# Side-chain replacements in a nanobody modelled against an MPN domain protein

The surface covered by the binder combined a helical face, parts of neighbouring strands, and a loop bearing proline, tryptophan and tyrosine. It belonged to an MPN domain-containing protein from a Deltaproteobacteria bacterium, and the binder was a 116-residue nanobody (VHH). All structures and effects on binding came from comparing computed models, and none was measured.

Target sequence: MVIGIYLSTLELMRDLKISSYVLDMMLRHAEREYPNEACGIVIGPKTKRVALGVFPVKNIQDELHARDPQRYPRQAKTAYQMDPKEVKVVEKEAESKAFEPKLFYHSHPDHAVYFSDEDKAMACPWGEPSYPEVGHVVISVEQGKARAASEFYWNSMTKTFEERKLR

Starting nanobody: EVQLVESGGGLVQAGGSLRLFCAASGFTFSTYDTAWLRQAPGKRREWVALIKKDGSIKYADSVKDRFTISRDNAKNTVSLQMNSLKPEDTAIYFCARFDWGGNLLWGQGTQVTVSS

Predicted complex (target, then binder):
Amino acid sequence: MVIGIYLSTLELMRDLKISSYVLDMMLRHAEREYPNEACGIVIGPKTKRVALGVFPVKNIQDELHARDPQRYPRQAKTAYQMDPKEVKVVEKEAESKAFEPKLFYHSHPDHAVYFSDEDKAMACPWGEPSYPEVGHVVISVEQGKARAASEFYWNSMTKTFEERKLR
Amino acid sequence: EVQLVESGGGLVQAGGSLRLFCAASGFTFSTYDTAWLRQAPGKRREWVALIKKDGSIKYADSVKDRFTISRDNAKNTVSLQMNSLKPEDTAIYFCARFDWGGNLLWGQGTQVTVSS
């Protein structure tokens, strides 16, 4: 019996598994921080394409604005900066489990889901992402309720971010 | 407190050299990816040179073979040796640290001016 080999269409699909539980944890965190931007990190096994551990991270944007308003002119309602101490804790946790970052997330209070030119510039400090395998989840929170969320992920073949709707 | 302080900028003739330094407090450079960025008047900030925590290095095409980034773990500093300087290298140079989350921490910057 001869089994033929078919050329499959190579689909550019985002195949990172994000359970509804993991998504809901990000959404609830975003709602709790309203009217400020929430931010955080989701980690998972290096050996599997799955997002498992959600780690909310303190947004220190207002503290930075208070100390240096010229460098940080925006406040936590429209910008975020992750607390580097808490980021380091998440890095250590991931190392201890042989995990890696899978998603970085933040919220847009009273604005739609989109990945702005500024978001892209910060993600791509040398023209390509610092973490090309990590997706960026943006959550829209309107009047204290999460209304939409999308993942923006890097396509290394087209050198662009693509959107996958999550809610 | 986490801080980056750049130094070593100044006025130099075209073809000359400068060495920039970046000192960190509140963290260790060897545990982060670090870069030099620059911003000329009226232009967007652009990256110049990168040293990753694993020690691998990348350069922007415009400075390749003229600039050298290095890290001194004992002194907790990152430096940028700039040779064969051109007027188009005139900019404020920033030392920057990357972490997960995509946020950059920048210093105040140091001015480099290259005269023809």

Residues were numbered sequentially along each chain, without an antibody numbering scheme. Each candidate was made from the running best, initially the starting nanobody, and compared with it.

## CDR3 and the neighbouring CDR2

F98L replaced a CDR3 phenylalanine that rested on target Pro125 and Trp126. The predicted call for binding was flat. Leu98 gave up those contacts and formed a backbone hydrogen bond to target Tyr131. The pose shifted, and binder Arg97 gained a salt bridge to target Glu91 while contacts with target Arg71 disappeared, so gains and losses may have cancelled.

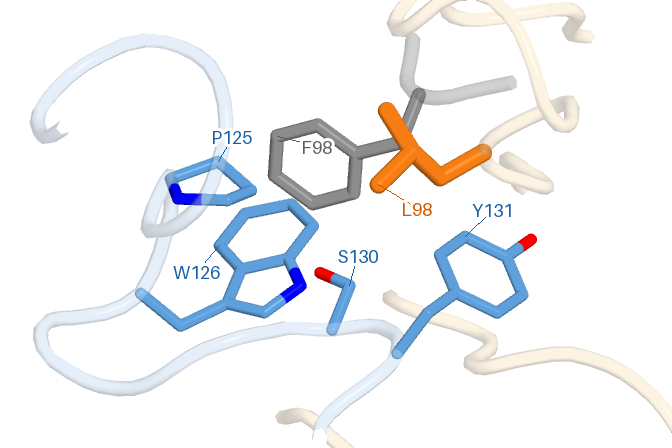
F98L beside target Pro125, Trp126, Ser130 and Tyr131, with the old side chain gray, the new one orange and target residues blue. These views use one predicted model apiece and draw its polar contacts as dashes; the text goes by what most predictions agree on, which may be fewer bonds.

G101R enlarged a CDR3 glycine that only grazed target Tyr80, Met82 and Phe104. The models treated it as a non-event for binding. Arg101 lay against target Met82 and Val87, but the binder moved and lost contacts elsewhere, including that of its Phe98 with target Pro125.

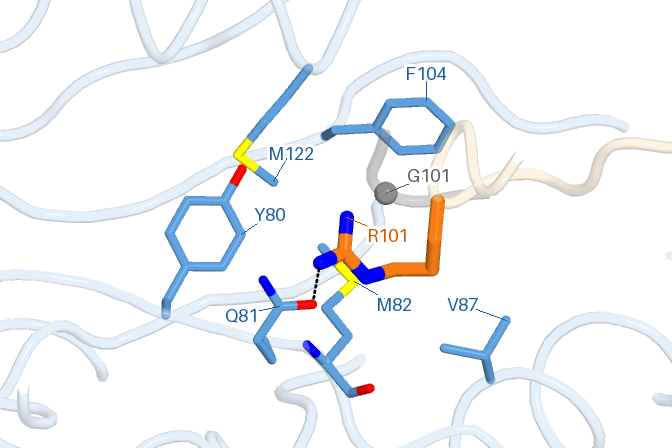
G101R with target Tyr80, Gln81, Met82, Val87, Phe104 and Met122.

L50I+L105I altered a CDR2 leucine that touched target Trp126 and a CDR3 leucine with no steady partner. This form was predicted to perform on a par with the running best. Ile50 still met target Trp126 and Ile105 reached target Pro84, but these conservative changes apparently added little. The starting design remained the running best.

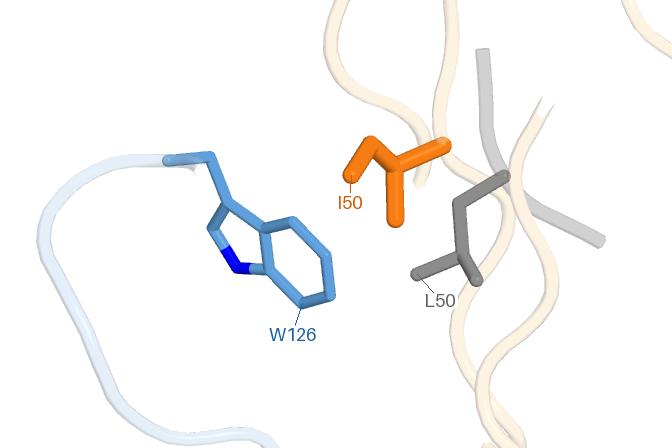
L50I beside target Trp126.

K53R+F98Q changed a CDR2 lysine with no steady target contact, together with the phenylalanine on target Pro125 and Trp126. The pair was predicted to make a better binder and became the running best. In a shifted pose, Arg53 packed against target Tyr131. Gln98 stayed on target Pro125 and hydrogen-bonded to Ser130 and the Met122 backbone, while its own backbone bonded to Tyr131. An amide can both donate and accept hydrogen bonds, which probably suited this loop, although the candidate did not separate the two replacements.

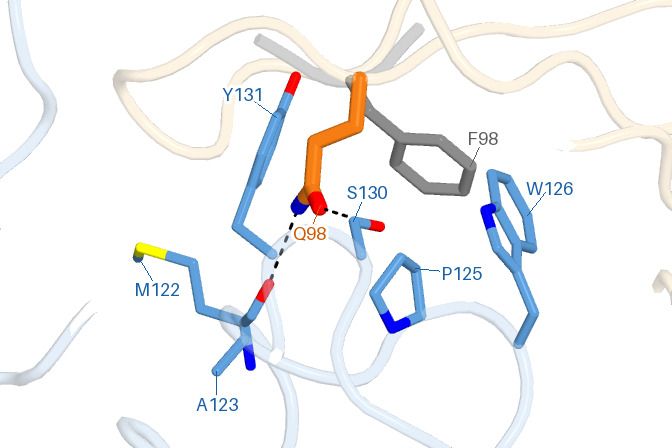
F98Q with target Met122, Ala123, Pro125, Trp126, Ser130 and Tyr131.

## The centre of CDR3

Q98W+W100F replaced that glutamine and a tryptophan lying against target Ile41, Val90, Glu91, Ala94, Pro101, Phe104 and Tyr131. Predicted affinity was reduced. The pose shifted, and Trp98 packed on target Pro125 and Trp126 without the glutamine's hydrogen bonds. Phe100 kept only target Ile41, Glu91 and Pro101. Either loss could have been responsible.

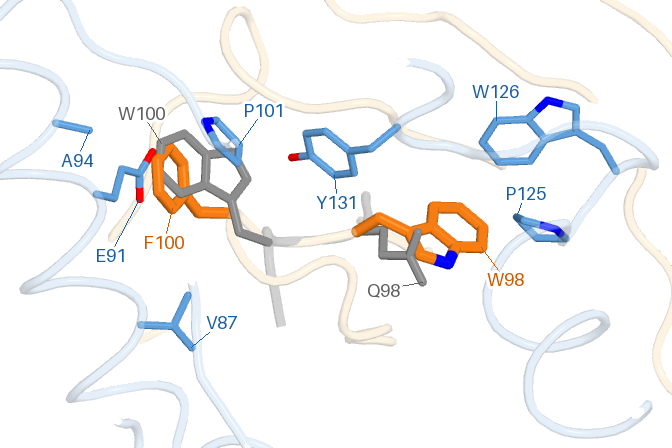
Q98W+W100F with target Val87, Glu91, Ala94, Pro101, Pro125, Trp126 and Tyr131.

D99E+G101M changed an aspartate that touched target Val87 near the like-charged Glu91, and the glycine, which now brushed target Met82, Val87 and Met122. The computed call for binding was sharply down. Glu99 lost the valine contact but stayed near the like charge. Met101 reached target Tyr80, Met82, Phe104 and His136, yet binder Gln98 and Trp100 lost their hydrogen bonds to target Met122 and Glu91, respectively. The new packing may have come at the expense of the loop's existing fit.

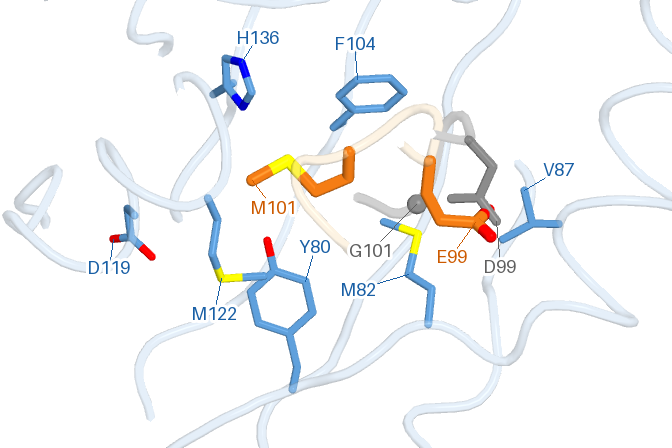
D99E+G101M with target Tyr80, Met82, Val87, Phe104, Asp119, Met122 and His136.

W100L shrank the tryptophan that covered the largely hydrophobic patch from target Ile41 to Tyr131 and bonded to Glu91 through its backbone. It was judged neutral for predicted binding and was not carried forward. Leu100 retained that bond and packed on target Ile41, Glu91, Pro101 and Tyr131, suggesting that an aromatic ring was not essential here.

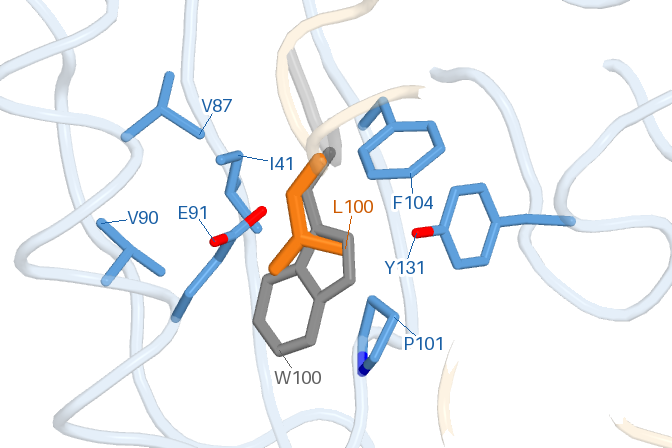
W100L with target Ile41, Val87, Val90, Glu91, Pro101, Phe104 and Tyr131.

D99Y replaced the aspartate that sat on target Val87 close to Glu91. The modelled form performed far worse than the running best. Tyr99 removed the like-charge pairing and packed on target Pro84 and Val87, so the contacts did not explain the loss.

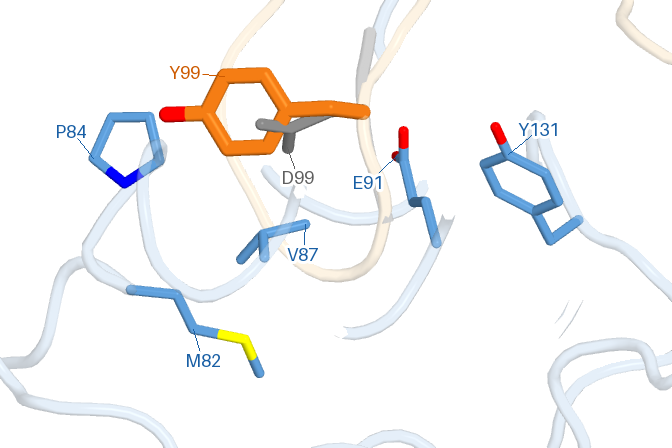
D99Y with target Met82, Pro84, Val87, Glu91 and Tyr131.

Q98E put a carboxylate in place of the amide at the position bonded to target Met122, Ser130 and Tyr131. It was predicted to leave a much poorer binder. Glu98 kept target Pro125 and Ser130 but lost the bonds to Met122 and Tyr131. A charged carboxylate cannot donate a hydrogen bond to a backbone carbonyl and is costly to bury, which probably accounted for the decline.

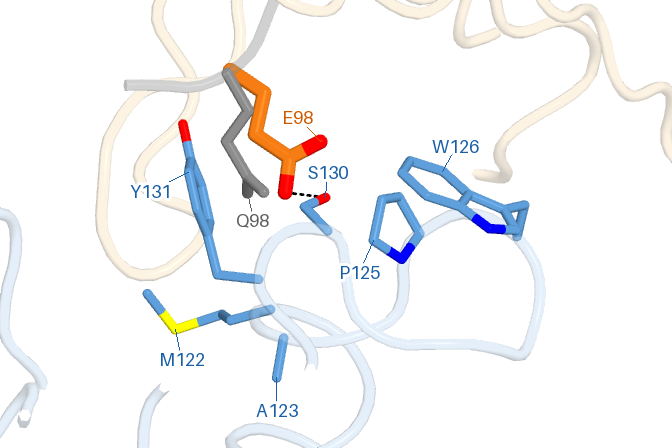
Q98E with target Met122, Ala123, Pro125, Trp126, Ser130 and Tyr131.

G101D replaced the glycine in light contact with target Met82, Val87 and Met122. Computed affinity was greatly reduced. Asp101 touched target Met82, the pose shifted, and binder Asp99 and Trp100 lost, respectively, the Val87 contact and the Glu91 hydrogen bond. Arginine had been tolerated in an earlier pose, so bulk alone was an unlikely explanation, and a negative charge among nonpolar neighbours may have contributed. K53R+F98Q remained the running best.

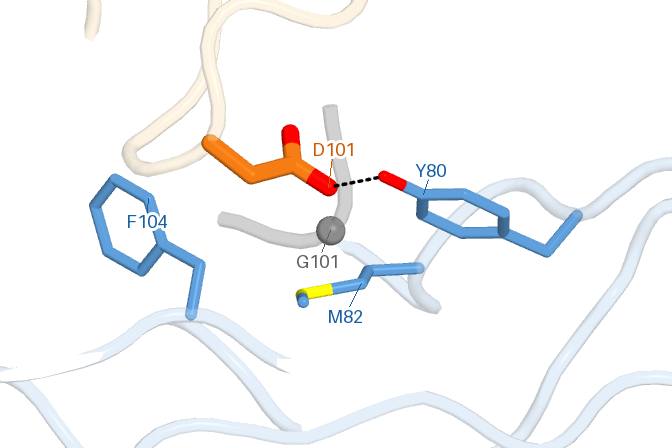
G101D with target Tyr80, Met82 and Phe104, with the old binder laid onto the new pose.

## CDR1 and the far side of CDR3

T34V exchanged a CDR1 threonine, which had no steady target contact, for a nonpolar residue of similar shape. The predicted call for binding was up, and this candidate became the running best. Val34 did not engage the target either. Binder Thr28 gained a hydrogen bond to target Glu95, while binder Tyr32 stopped packing on Glu91. The benefit was presumably indirect, perhaps through the seating of CDR1.

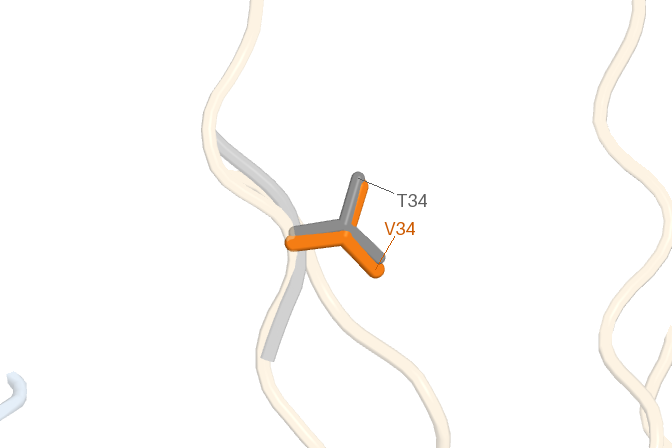
T34V, with no target residue near enough to be drawn.

L104G removed a CDR3 side chain that rested on target Pro125 and Trp126. In the models this was a loss for binding. Gly104 had no steady contact, and binder Val2 lost touch with target Lys88. Less nonpolar cover on the loop and a more flexible backbone were both plausible causes.

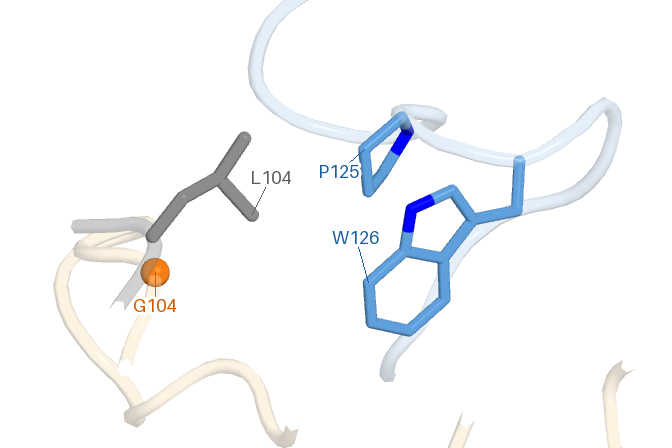
L104G with target Pro125 and Trp126.

Y32F+G102V changed a CDR1 tyrosine hydrogen-bonded to target Glu91 and a CDR3 glycine that skimmed target Met122. This form was predicted to perform far below the running best. Phe32, lacking the hydroxyl, had no steady contact. Val102 packed on target Met82 and Phe104, while binder Thr28 lost its bond to target Glu95 and binder Leu37 left Trp126. The missing hydroxyl, a distorted CDR3 or both could have been the cause.

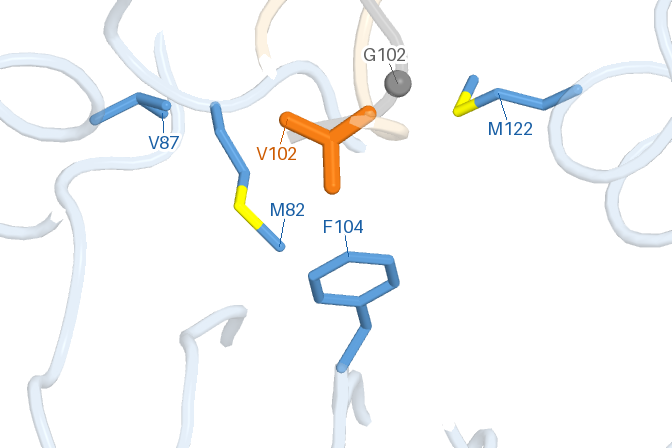
G102V with target Met82, Val87, Phe104 and Met122.

D33A trimmed a CDR1 aspartate that made only marginal contact with target Ser130. It was predicted to give a better binder and became the running best. Ala33 packed on target Ser130 and Tyr131 and formed a backbone hydrogen bond to the latter. Binder Lys52 also reached target Pro132, although some contacts elsewhere lapsed. Removing a charge with no evident partner probably let CDR1 settle against the target loop.

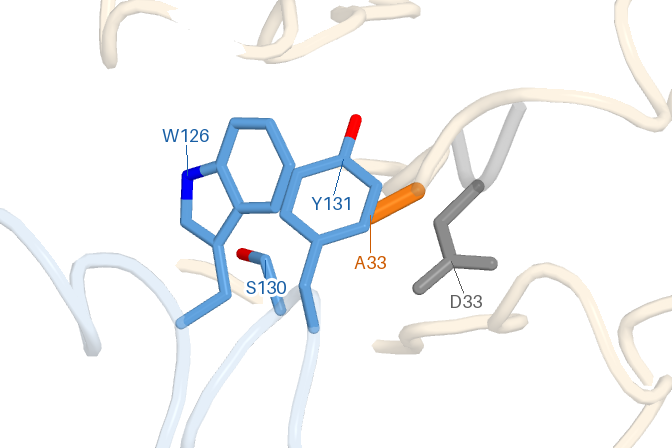
D33A with target Trp126, Ser130 and Tyr131.

## The hydrophobic patch and the interface margins

W100I replaced the tryptophan, which now packed on target Glu91, Ala94, Pro101, Phe104 and Tyr131 and retained its backbone bond to Glu91. Predicted affinity fell steeply. Ile100 kept most of that packing and touched target Ile41, but lost Ala94 and the hydrogen bond, and binder Ala33 stopped packing on target Tyr131. Leucine had preserved the bond, so branching next to the backbone may have been the difficulty, although the two were tested in different backgrounds.

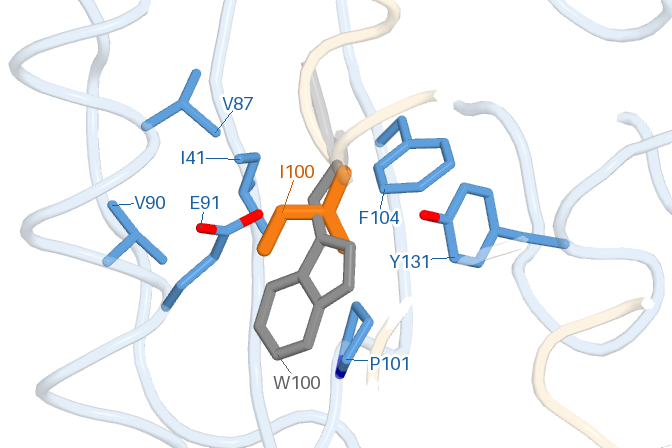
W100I with target Ile41, Val87, Val90, Glu91, Pro101, Phe104 and Tyr131.

K52R changed a CDR2 lysine that formed a salt bridge with target Glu128 and touched Pro132. The computed call for binding was flat, and lysine was retained. Arg52 kept both contacts and added a hydrogen bond to the target Pro129 backbone, while binder Trp47 lost target Gly127. Either positive side chain seemed adequate.

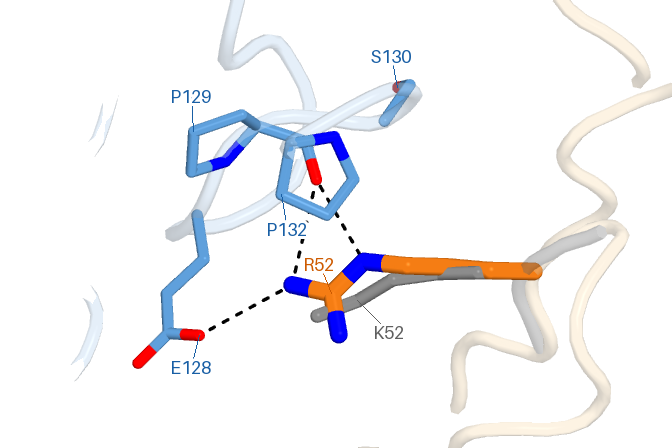
K52R with target Glu128, Pro129, Ser130 and Pro132.

K52Q+L104V altered the same salt-bridging lysine and the leucine on target Trp126. The pair amounted to a predicted loss for binding. Gln52 touched target Pro132 and bonded to the Pro129 backbone but formed no salt bridge, while Val104 still met target Trp126. The lost charge was a plausible cause, though the smaller valine could also have contributed.

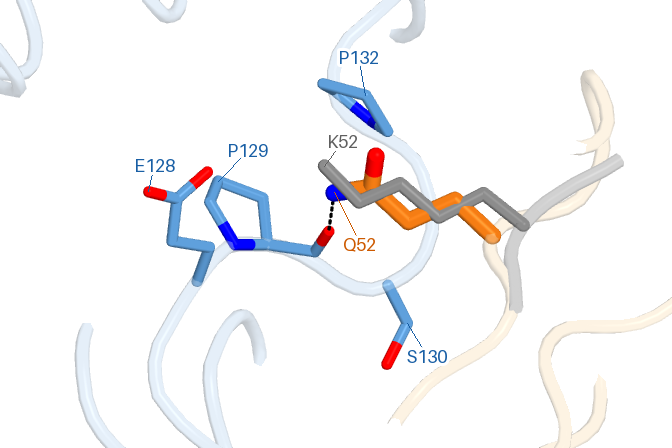
K52Q with target Glu128, Pro129, Ser130 and Pro132.

N103W enlarged a CDR3 asparagine that hydrogen-bonded to the target Met82 backbone and touched Pro84. The modelled form performed worse than the running best. Trp103 kept both interactions and added packing on target Leu64 and Gln81, so the contacts offered no explanation.

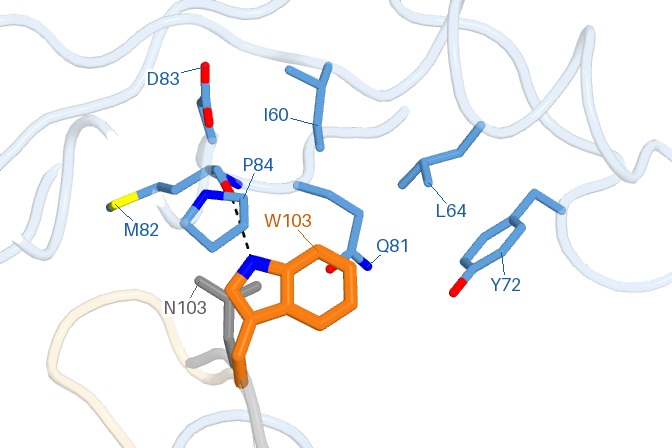
N103W with target Ile60, Leu64, Tyr72, Gln81, Met82, Asp83 and Pro84.

## The assembled interface

The best design overall carried D33A+T34V+K53R+F98Q. It was predicted to bind far better than the starting nanobody, and its interface was modelled with confidence.

Final nanobody: EVQLVESGGGLVQAGGSLRLFCAASGFTFSTYAVAWLRQAPGKRREWVALIKRDGSIKYADSVKDRFTISRDNAKNTVSLQMNSLKPEDTAIYFCARQDWGGNLLWGQGTQVTVSS

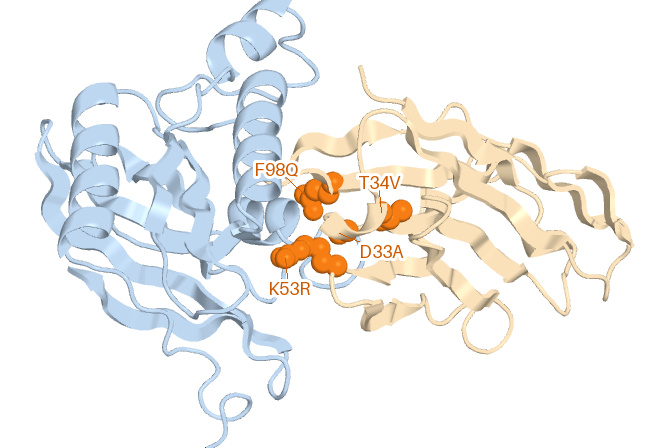
The final complex, with the target pale blue, the binder pale orange and side chains that differ from the start shown as orange spheres.

The predictions favored a binder that combined nonpolar packing with well-placed hydrogen bonds along the target loop from Met122 to Glu133. Target Trp126 was surrounded by binder Ala35, Leu37, Trp47, Leu50, Ala96 and Leu104. Beside it, the models preferred a neutral amide at binder position 98 and a small, uncharged residue at 33, supported by valine at 34. Positive CDR2 residues matched the acidic margin, with binder Lys52 pairing with target Glu128 and binder Arg53 with target Glu100 and Glu133.

On the helical side, the predictions favored a hydrophobic residue at binder position 100 that preserved the backbone bond to target Glu91, as tryptophan and leucine did. They also supported keeping binder Tyr32, Asp99, Gly101, Gly102 and Asn103, although Tyr32 and Gly102 were only changed together. The replacements to avoid were acids at binder positions 33, 98 and 101, isoleucine at 100, glycine at 104, and large aromatics at 99 or 103, where extra contacts came with weaker predicted binding.